A binder for this site on dihydrofolate reductase from Betaproteobacteria faces mixed chemistry: greasy side chains such as leucine and phenylalanine lie close to charged lysines and arginine. It must cover the former while leaving the latter access to water or a polar partner. The structures and effects described here are computed predictions, evaluated at the interface, rather than measurements.

Target sequence: MSENNVIGIDNSLPWHLSGDLKRFKAITTGHQIVMGRKTYESIGKPLPNRVNFVLTRNSDLKIDGVHVISSLNDISDSDKKTFIIGGGEIYSQLIDSCDELLVTKIHREIHGDAFFPMIDASVWSLVDQSEKLNENDIEFSYLTYRKI

Starting 79-residue minibinder: QPEIIEREFYTVTAENANGEEETFTLRADRKDDGTLFFEVRNENGQTSSFEIDDDEDNILLVLLLIHLYYSGLLFIILR

Modelled complex:
């Protein structure tokens, strides 16, 4: 094992998954979710208790229990919120159409492996920040950004 | 002690910062006390585990969150 081969919290292990699951479930249940095709394929079934949308350029794609759309404009008016849950390519495509960003910030400098997304402060304003939380010696917070 | 009444294994991938796929193994143990125990294992053999109440969507949610681990943002359209 090399000196740089550190076995620990930094090595691609989802150490805050329990908190993320509880938060995601609390936020999205009863609402609409939008995901990319690769993200849908990773779970293989629609998430229960939510209206499931898959955004794709493939107009011929059909999935039982899922609304396949080519644009956010295809989503009907609703009293439900609409959450863009990813993956990364769909975030790039849709971020300008969104009103709020919910972000998990990890409070440490990690060389190499972990990302904190770069949020353009000229467009997005931090309007809420949770208290600092700790799981497995990692400090993190939940942040809410709103368009200026 | 709660007994395991069902055990399932899943493989799920996540795309890391370098655009590379990483593979995780998820073990889900359904217990007779109404809980699910999860163990996530990465490619290096490191594990993380937790337990939650058994609910019909929790296995799928865990798979989704592992898949989104490196990109976990949640955007909202309010209007």
């Amino acid at each position: 094992m090399s000196e740089n081969n550190v076995i620990g919290i930094d090595n691609s292990l989802p150490w805050h998954l329990s908190g993320d699951l509880k938060r995601f479930k609390a936020i999205t249940t009863g609402h609409q979710i939008v995901m990319g095709r690769k993200t849908y394929e990773s779970i293989g079934k629609p998430l229960p208790n939510r209206v499931n949308f898959v955004l794709t350029r493939n107009s011929d794609l059909k999935i039982d229990g899922v609304h396949v759309i080519s644009s956010l404009n295809d989503i009907s008016d609703s009293d439900k919120k609409t959450f863009i849950i990813g993956g990364g390519e769909i975030y790039s495509q849709l971020i300008d159409s969104c009103d709020e960003l919910l972000v998990t910030k990890i409070h440490r400098e990690i060389h190499g492996d972990a990302f904190f997304p770069m949020i353009d402060a000229s467009v997005w304003s931090l309007v809420d920040q949770s208290e600092k939380l700790n799981e497995n010696d990692i400090e993190f917070s939940y942040l809410t950004y709103r368009k200026i | 002690q709660p007994e395991i009444i069902e055990r399932e294994f899943y493989t799920v991938t996540a795309e890391n910062a370098n655009g590379e796929e990483e593979t995780f193994t998820l073990r889900a143990d359904r217990k007779d006390d109404g809980t699910l125990f999860f163990e996530v294992r990465n490619e290096n053999g490191q594990t993380s585990s937790f337990e939650i109440d058994d609910d019909e969507d929790n296995i799928l949610l865990v798979l989704l969150l592992i898949h989104l681990y490196y990109s976990g943002l949640l955007f909202i359209i309010l209007r």

Each mutant is made from, and compared with, the working design, the best so far. Substituted residues always belong to the binder, and the residues they contact belong to the target.

## Mutant 1

What happens when loop residue Ala17 changes to Asn, helix residue Leu64 to Gly, and final-strand residue Phe75 to Val?

Result: The combination is predicted to destabilize the complex. Val75 gains a backbone hydrogen bond with the target's Leu102, but Asn17 loses alanine's contact with Phe115, and Gly64 abandons Phe24 and Ile85. Glycine probably leaves a cavity and loosens the helix.

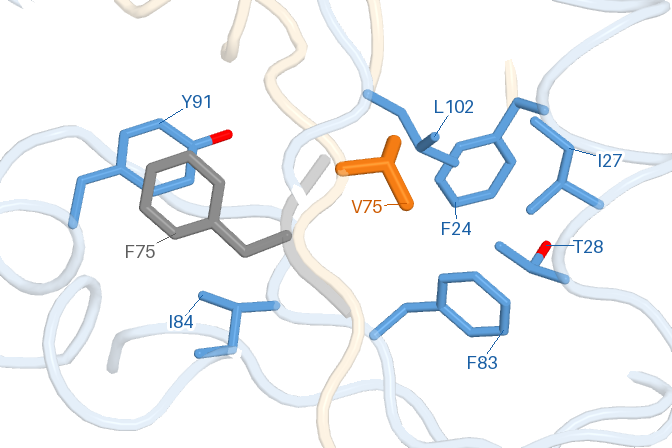
Phe75 to Val near target Phe24, Phe83 and Leu102, with the old side chain gray, the new one orange and target residues blue. Dashes in these pictures mark polar contacts in a single prediction; the text counts only contacts that most of the models share.

## Mutant 2

How does the binder fare with Ile52 to Glu in the fourth strand and Phe75 to Ile?

Result: Predicted binding is improved, and this becomes the working design. Ile52 only rested against the target's Leu21 and Lys22; glutamate keeps the Leu21 contact, forms a salt bridge with Lys22 and hydrogen-bonds to Ser18. Where Phe75 grazed the surface, isoleucine settles against Tyr91, Ile95, Cys98 and Leu101 and pairs its backbone with Ile84. Either substitution could be responsible.

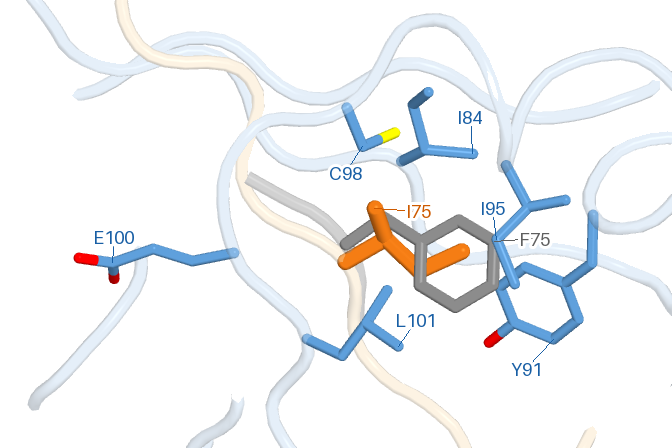
Phe75 to Ile, with target Ile84, Tyr91, Ile95 and Leu101.

## Mutant 3

Do Val12 to Ile and Glu21 to Gln, in the first and second strands, matter?

Result: Predicted binding is essentially unchanged, so the working design stays. Either side chain at position 12 only brushes the target's Ser42, and position 21 has no lasting contact before or after.

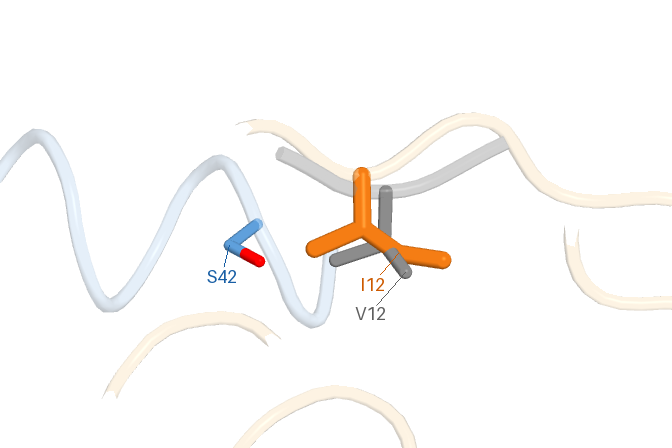
Val12 to Ile beside target Ser42.

## Mutant 4

What follows from Ser48 to Phe in the fourth strand, plus Asn58 to Phe and Leu64 to Phe in the helix?

Result: The predicted effect is negative. Phe48 extends serine's contact with the target's Leu13 to Pro14 and Trp15. However, Phe58 cannot make asparagine's hydrogen bond to Lys25, and Phe64 trades Ile43 for Thr39. The lost bond or a poorer fit for rigid rings may outweigh the added surface.

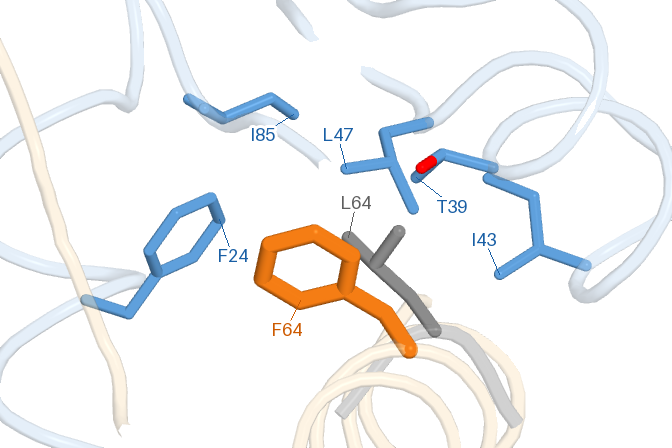
Leu64 to Phe among target Phe24, Thr39, Ile43 and Ile85.

## Mutant 5

What is the effect of Glu52 to Gln with two loop substitutions, Asp55 to Leu and Leu73 to Pro?

Result: Predicted binding is reduced. Gln52 still hydrogen-bonds to the target's Ser18, but removing the two acids breaks the salt bridges to Lys22 and Lys25. Pro73 also loses leucine's packing on Tyr91 and Val103 and the backbone hydrogen bond to Tyr91. Each loss could contribute.

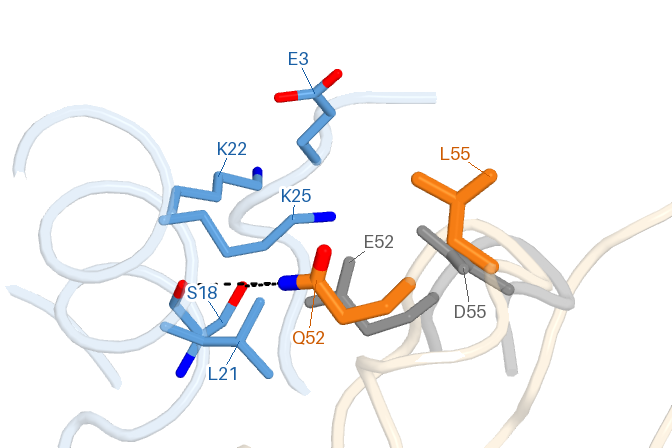
Glu52 to Gln and Asp55 to Leu, with target Ser18, Lys22 and Lys25.

## Mutant 6

How does Leu61 to Phe in the helix combine with Ile77 to Val and Leu78 to Pro in the final strand?

Result: This mutant is predicted to destabilize the complex. Phe61 keeps leucine's contacts and reaches the target's Pro48 and Arg50, while the salt bridge from binder Asp57 to Arg50 disappears. Positions 77 and 78 largely detach, losing hydrogen bonds to Thr82 and Asp99. Proline, which lacks a backbone NH, plausibly disrupts the strand pairing.

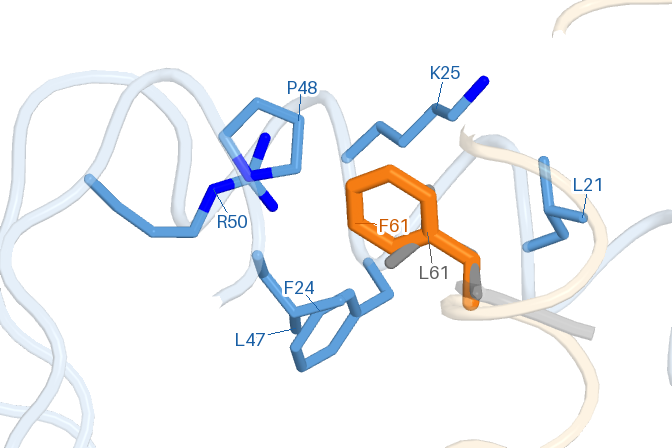
Leu61 to Phe, with target Leu21, Phe24, Pro48 and Arg50.

## Mutant 7

What about Leu61 to Tyr, Ile75 to Arg and Leu78 to Lys?

Result: The predicted effect is negative. Tyr61 adds a hydrogen bond to the target's Arg50. Arg75, though, loses the backbone pairing with Ile84 and the contacts with Ile95, Cys98 and Leu101, a greasy patch that probably disfavors charge. Lys78 exchanges its backbone bond to Asp99 for a salt bridge with Glu100, but sits near the like-charged Lys81.

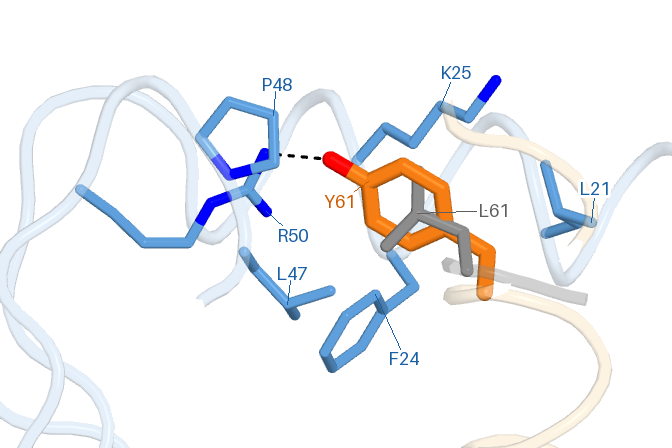
Leu61 to Tyr, with target Phe24, Lys25 and Arg50.

## Mutant 8

Where do Asn18 to Gln in a loop, and Leu61 to Ser and Val62 to Ala in the helix, lead?

Result: The complex is predicted to be stabilized, and all three substitutions carry forward. Position 18 stays off the interface, and position 62 still just grazes the target's Leu21. Ser61 retains Leu21 and Phe24 but releases Lys25 and Leu47. Meanwhile binder Glu56 forms a salt bridge with target Lys45, and binder Leu65 reaches target Phe24. Smaller side chains may let the helix seat better.

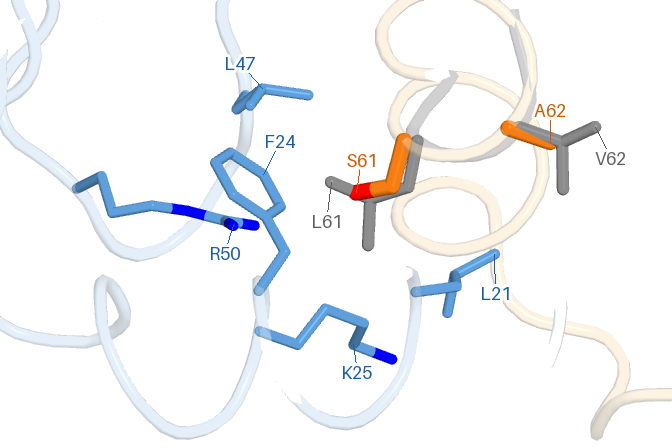
Leu61 to Ser and Val62 to Ala, with target Leu21, Phe24 and Lys25.

## Mutant 9

What comes of Gln18 to Asn, Gln46 to Glu in the fourth strand, and Leu60 to Pro in the helix?

Result: Predicted binding is reduced. Asn18 only skims the target's Asp113, position 46 still touches Leu13, and Pro60 keeps Lys45 and Leu47. Yet three helix neighbors lose partners: Glu56 its salt bridge, Leu64 the target's Ile43, and Leu65 the target's Phe24. This suggests that proline distorts the helix.

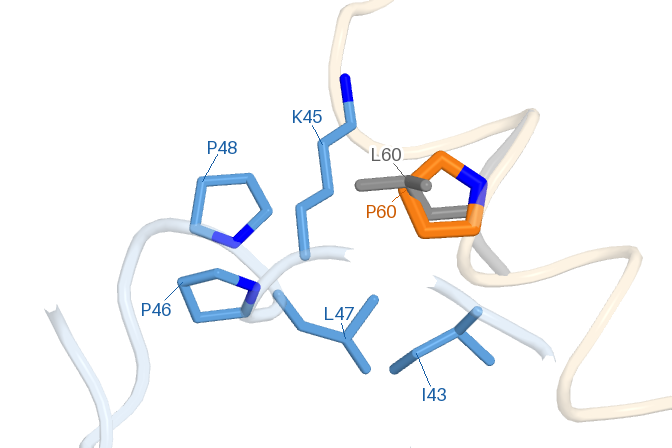
Leu60 to Pro beside target Lys45 and Leu47.

## Mutant 10

What do Leu74 to Val and Arg79 to Val, flanking the final strand, do?

Result: Together they are predicted to destabilize the complex. The binder shifts, and Val74 contacts only the target's Tyr91, whereas leucine lay against Phe24, Ile27, Ile85 and Leu102 and paired with the Leu102 backbone. Position 79 swaps a salt bridge with Asp77 for a backbone hydrogen bond to Asp99, apparently too little compensation.

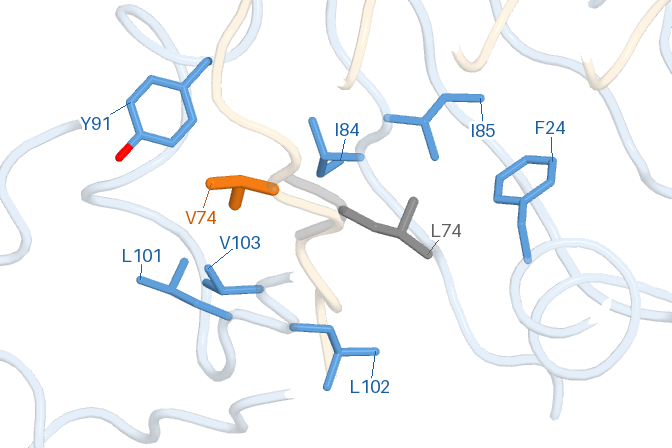
Leu74 to Val, with target Phe24, Tyr91 and Leu102.

## Mutant 11

How do Ser48 to Met, Leu74 to Pro and final-strand Ile76 to Met perform?

Result: The predicted effect is positive, giving a new working design. Met48 lies against the target's Leu13, Pro14 and Trp15, which serine hardly reached. The binder shifts, and its final strand slips by one residue. Pro74 moves onto Tyr91, Leu101 and Val103, while binder Ile75 takes over the packing on Phe24 and the pairing with Leu102. Met76 leaves Phe83 and Leu102, pairs with Ile84 and fills the patch around Tyr91, Leu94 and Ile95. No one substitution can be credited.

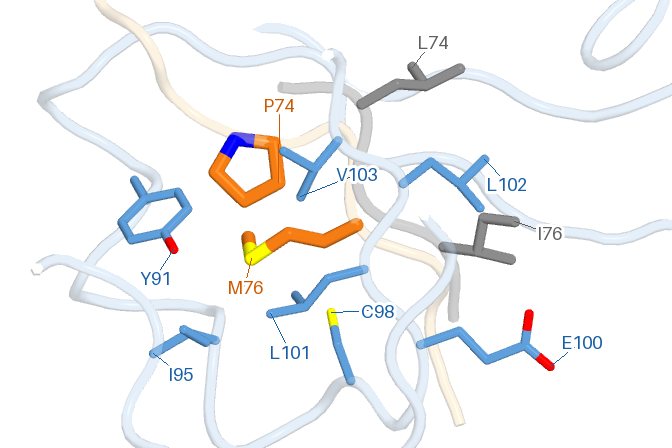
Ile76 to Met and Leu74 to Pro, with target Tyr91, Ile95, Leu101 and Val103.

## Mutant 12

What happens with Glu52 to Ser, Ser61 to Leu and Ala62 to Leu?

Result: Predicted binding is reduced. The leucines add packing, position 61 on the target's Leu21, Lys25 and Leu47 and position 62 on Leu17 and Leu21. But Ser52 loses the bonds to Ser18 and Lys22, and binder Glu56 loses its salt bridge. Extra bulk may displace the helix, although removing Glu52 could equally explain the outcome.

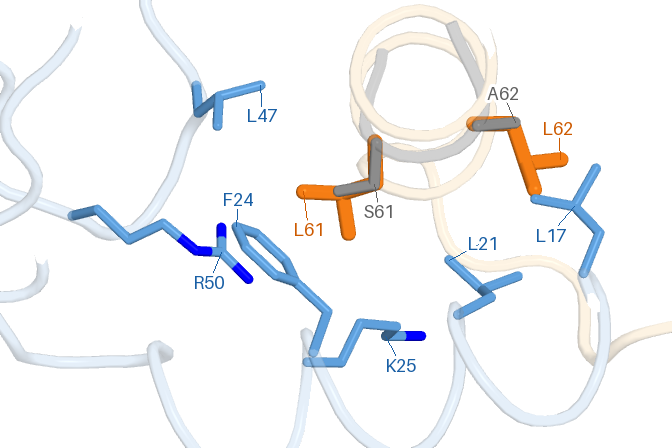
Ser61 to Leu and Ala62 to Leu, with target Leu17, Leu21, Lys25 and Leu47.

## Mutant 13

What is the effect of Tyr69 to His in the helix and Ile77 to Tyr?

Result: The predicted effect is neutral, and the working design stands. His69 keeps the target's Pro14 and moves its hydrogen bond from the Leu13 backbone to that of Asn11. Tyr77 trades Leu102 for Lys81 but preserves backbone pairing with Asp99 and Glu100. These exchanges seem roughly even.

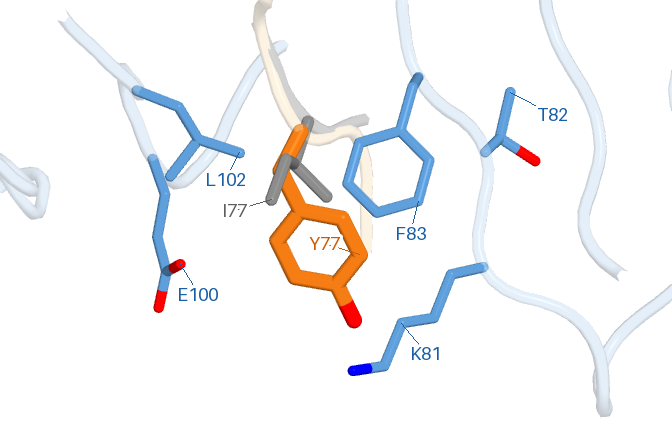
Ile77 to Tyr, with target Lys81, Phe83 and Glu100.

## Mutant 14

How does the binder respond to Gln46 to Asn, Ile75 to Phe and Met76 to Ile?

Result: The complex is predicted to be destabilized. Position 46 remains peripheral. Phe75 leaves the target's Phe24, Phe83 and Leu102 for Tyr91 and Phe116, and Ile76 moves to Phe83 and Leu102. Both lose their backbone hydrogen bonds, suggesting that the strand has slipped out of alignment.

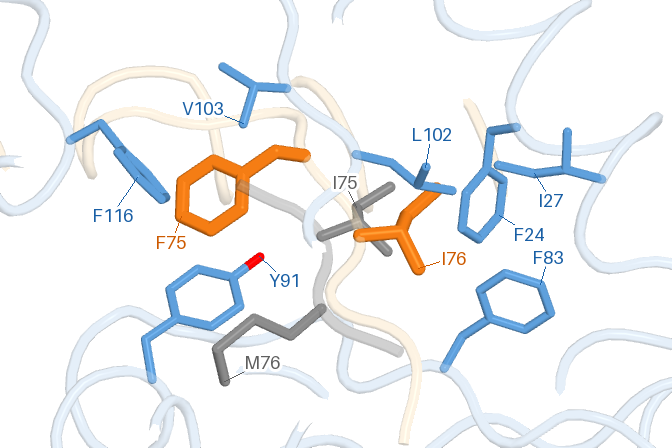
Met76 to Ile and Ile75 to Phe near target Phe83, Tyr91 and Leu102, with the old binder laid onto the new pose.

## Mutant 15

What do Met48 to His and Glu51 to Ala do in the fourth strand?

Result: The predicted effect is negative. His48 hydrogen-bonds to the target's Asn136 and the Trp15 backbone but gives up Leu13 and Pro14. Position 51 scarcely meets Lys22 either way, so the lost nonpolar cover at position 48 is the likelier cause.

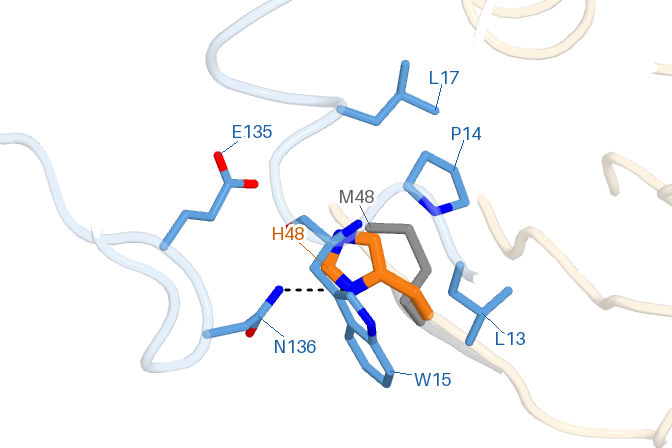
Met48 to His, with target Leu13, Pro14, Trp15 and Asn136.

## Mutant 16

What follows from Asp57 to Asn in the helix and Ile75 to Met?

Result: Predicted binding is reduced. Met75 keeps isoleucine's contacts and adds the target's Ile27, Thr28 and Ile85, though binder Leu68 loses Ile85. Asn57 replaces the salt bridge to Arg50 with a hydrogen bond. The missing charge may be the cost, but methionine could contribute.

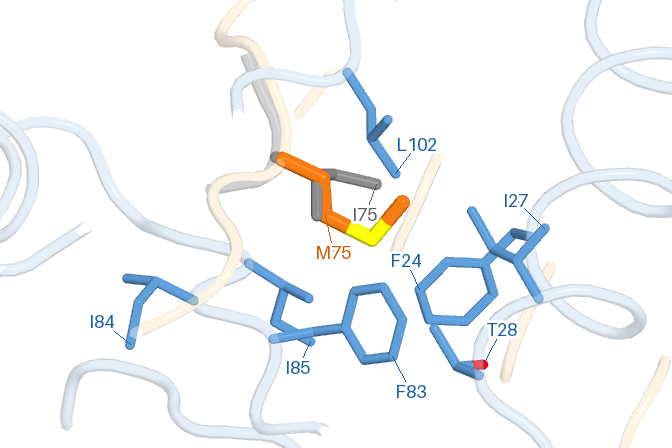
Ile75 to Met, with target Phe24, Ile27, Thr28 and Ile85.

## What the target wants

The best design is mutant 11, which also carries the substitutions of mutants 2 and 8. Its predicted binding is greatly improved over the start, and its interface is modelled with confidence.

Final sequence: QPEIIEREFYTVTAENAQGEEETFTLRADRKDDGTLFFEVRNENGQTMSFEEDDDEDNILSALLLIHLYYSGLPIMILR

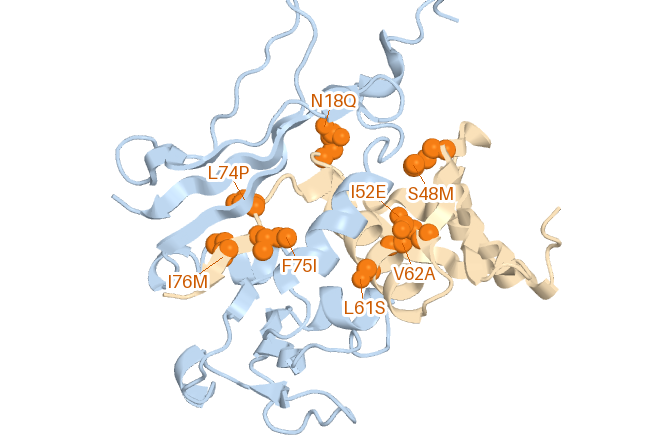
The whole final complex, with the target pale blue, the binder pale orange and side chains that differ from the start as orange spheres.

Substitutions were always tested in groups, so single-position preferences are inferences. The predictions favor a final strand whose backbone pairs with the target's Thr82, Ile84 and residues between Ser97 and Leu102. After binder Pro74, it needs nonpolar side chains: Ile75 against target Phe24 and Phe83, and Met76 against target Tyr91 and Ile95.

In the binder's helix, the predictions favor leucines at 60, 64 and 65, covering target Leu47, Ile85, Phe24 and Leu21, with small residues at 61 and 62. Flexible, nonpolar Met48 suits the target's Leu13 to Trp15 loop, where binder Tyr69 also rests. Acids at binder positions 52, 55, 56 and 57 answer the target's Lys22, Lys25, Lys45 and Arg50, respectively.

The predictions disfavor neutralizing those acids, adding bulk at 61, using glycine or phenylalanine at 64, placing proline within the helix or paired strand, and putting a charge or an aromatic ring at 75.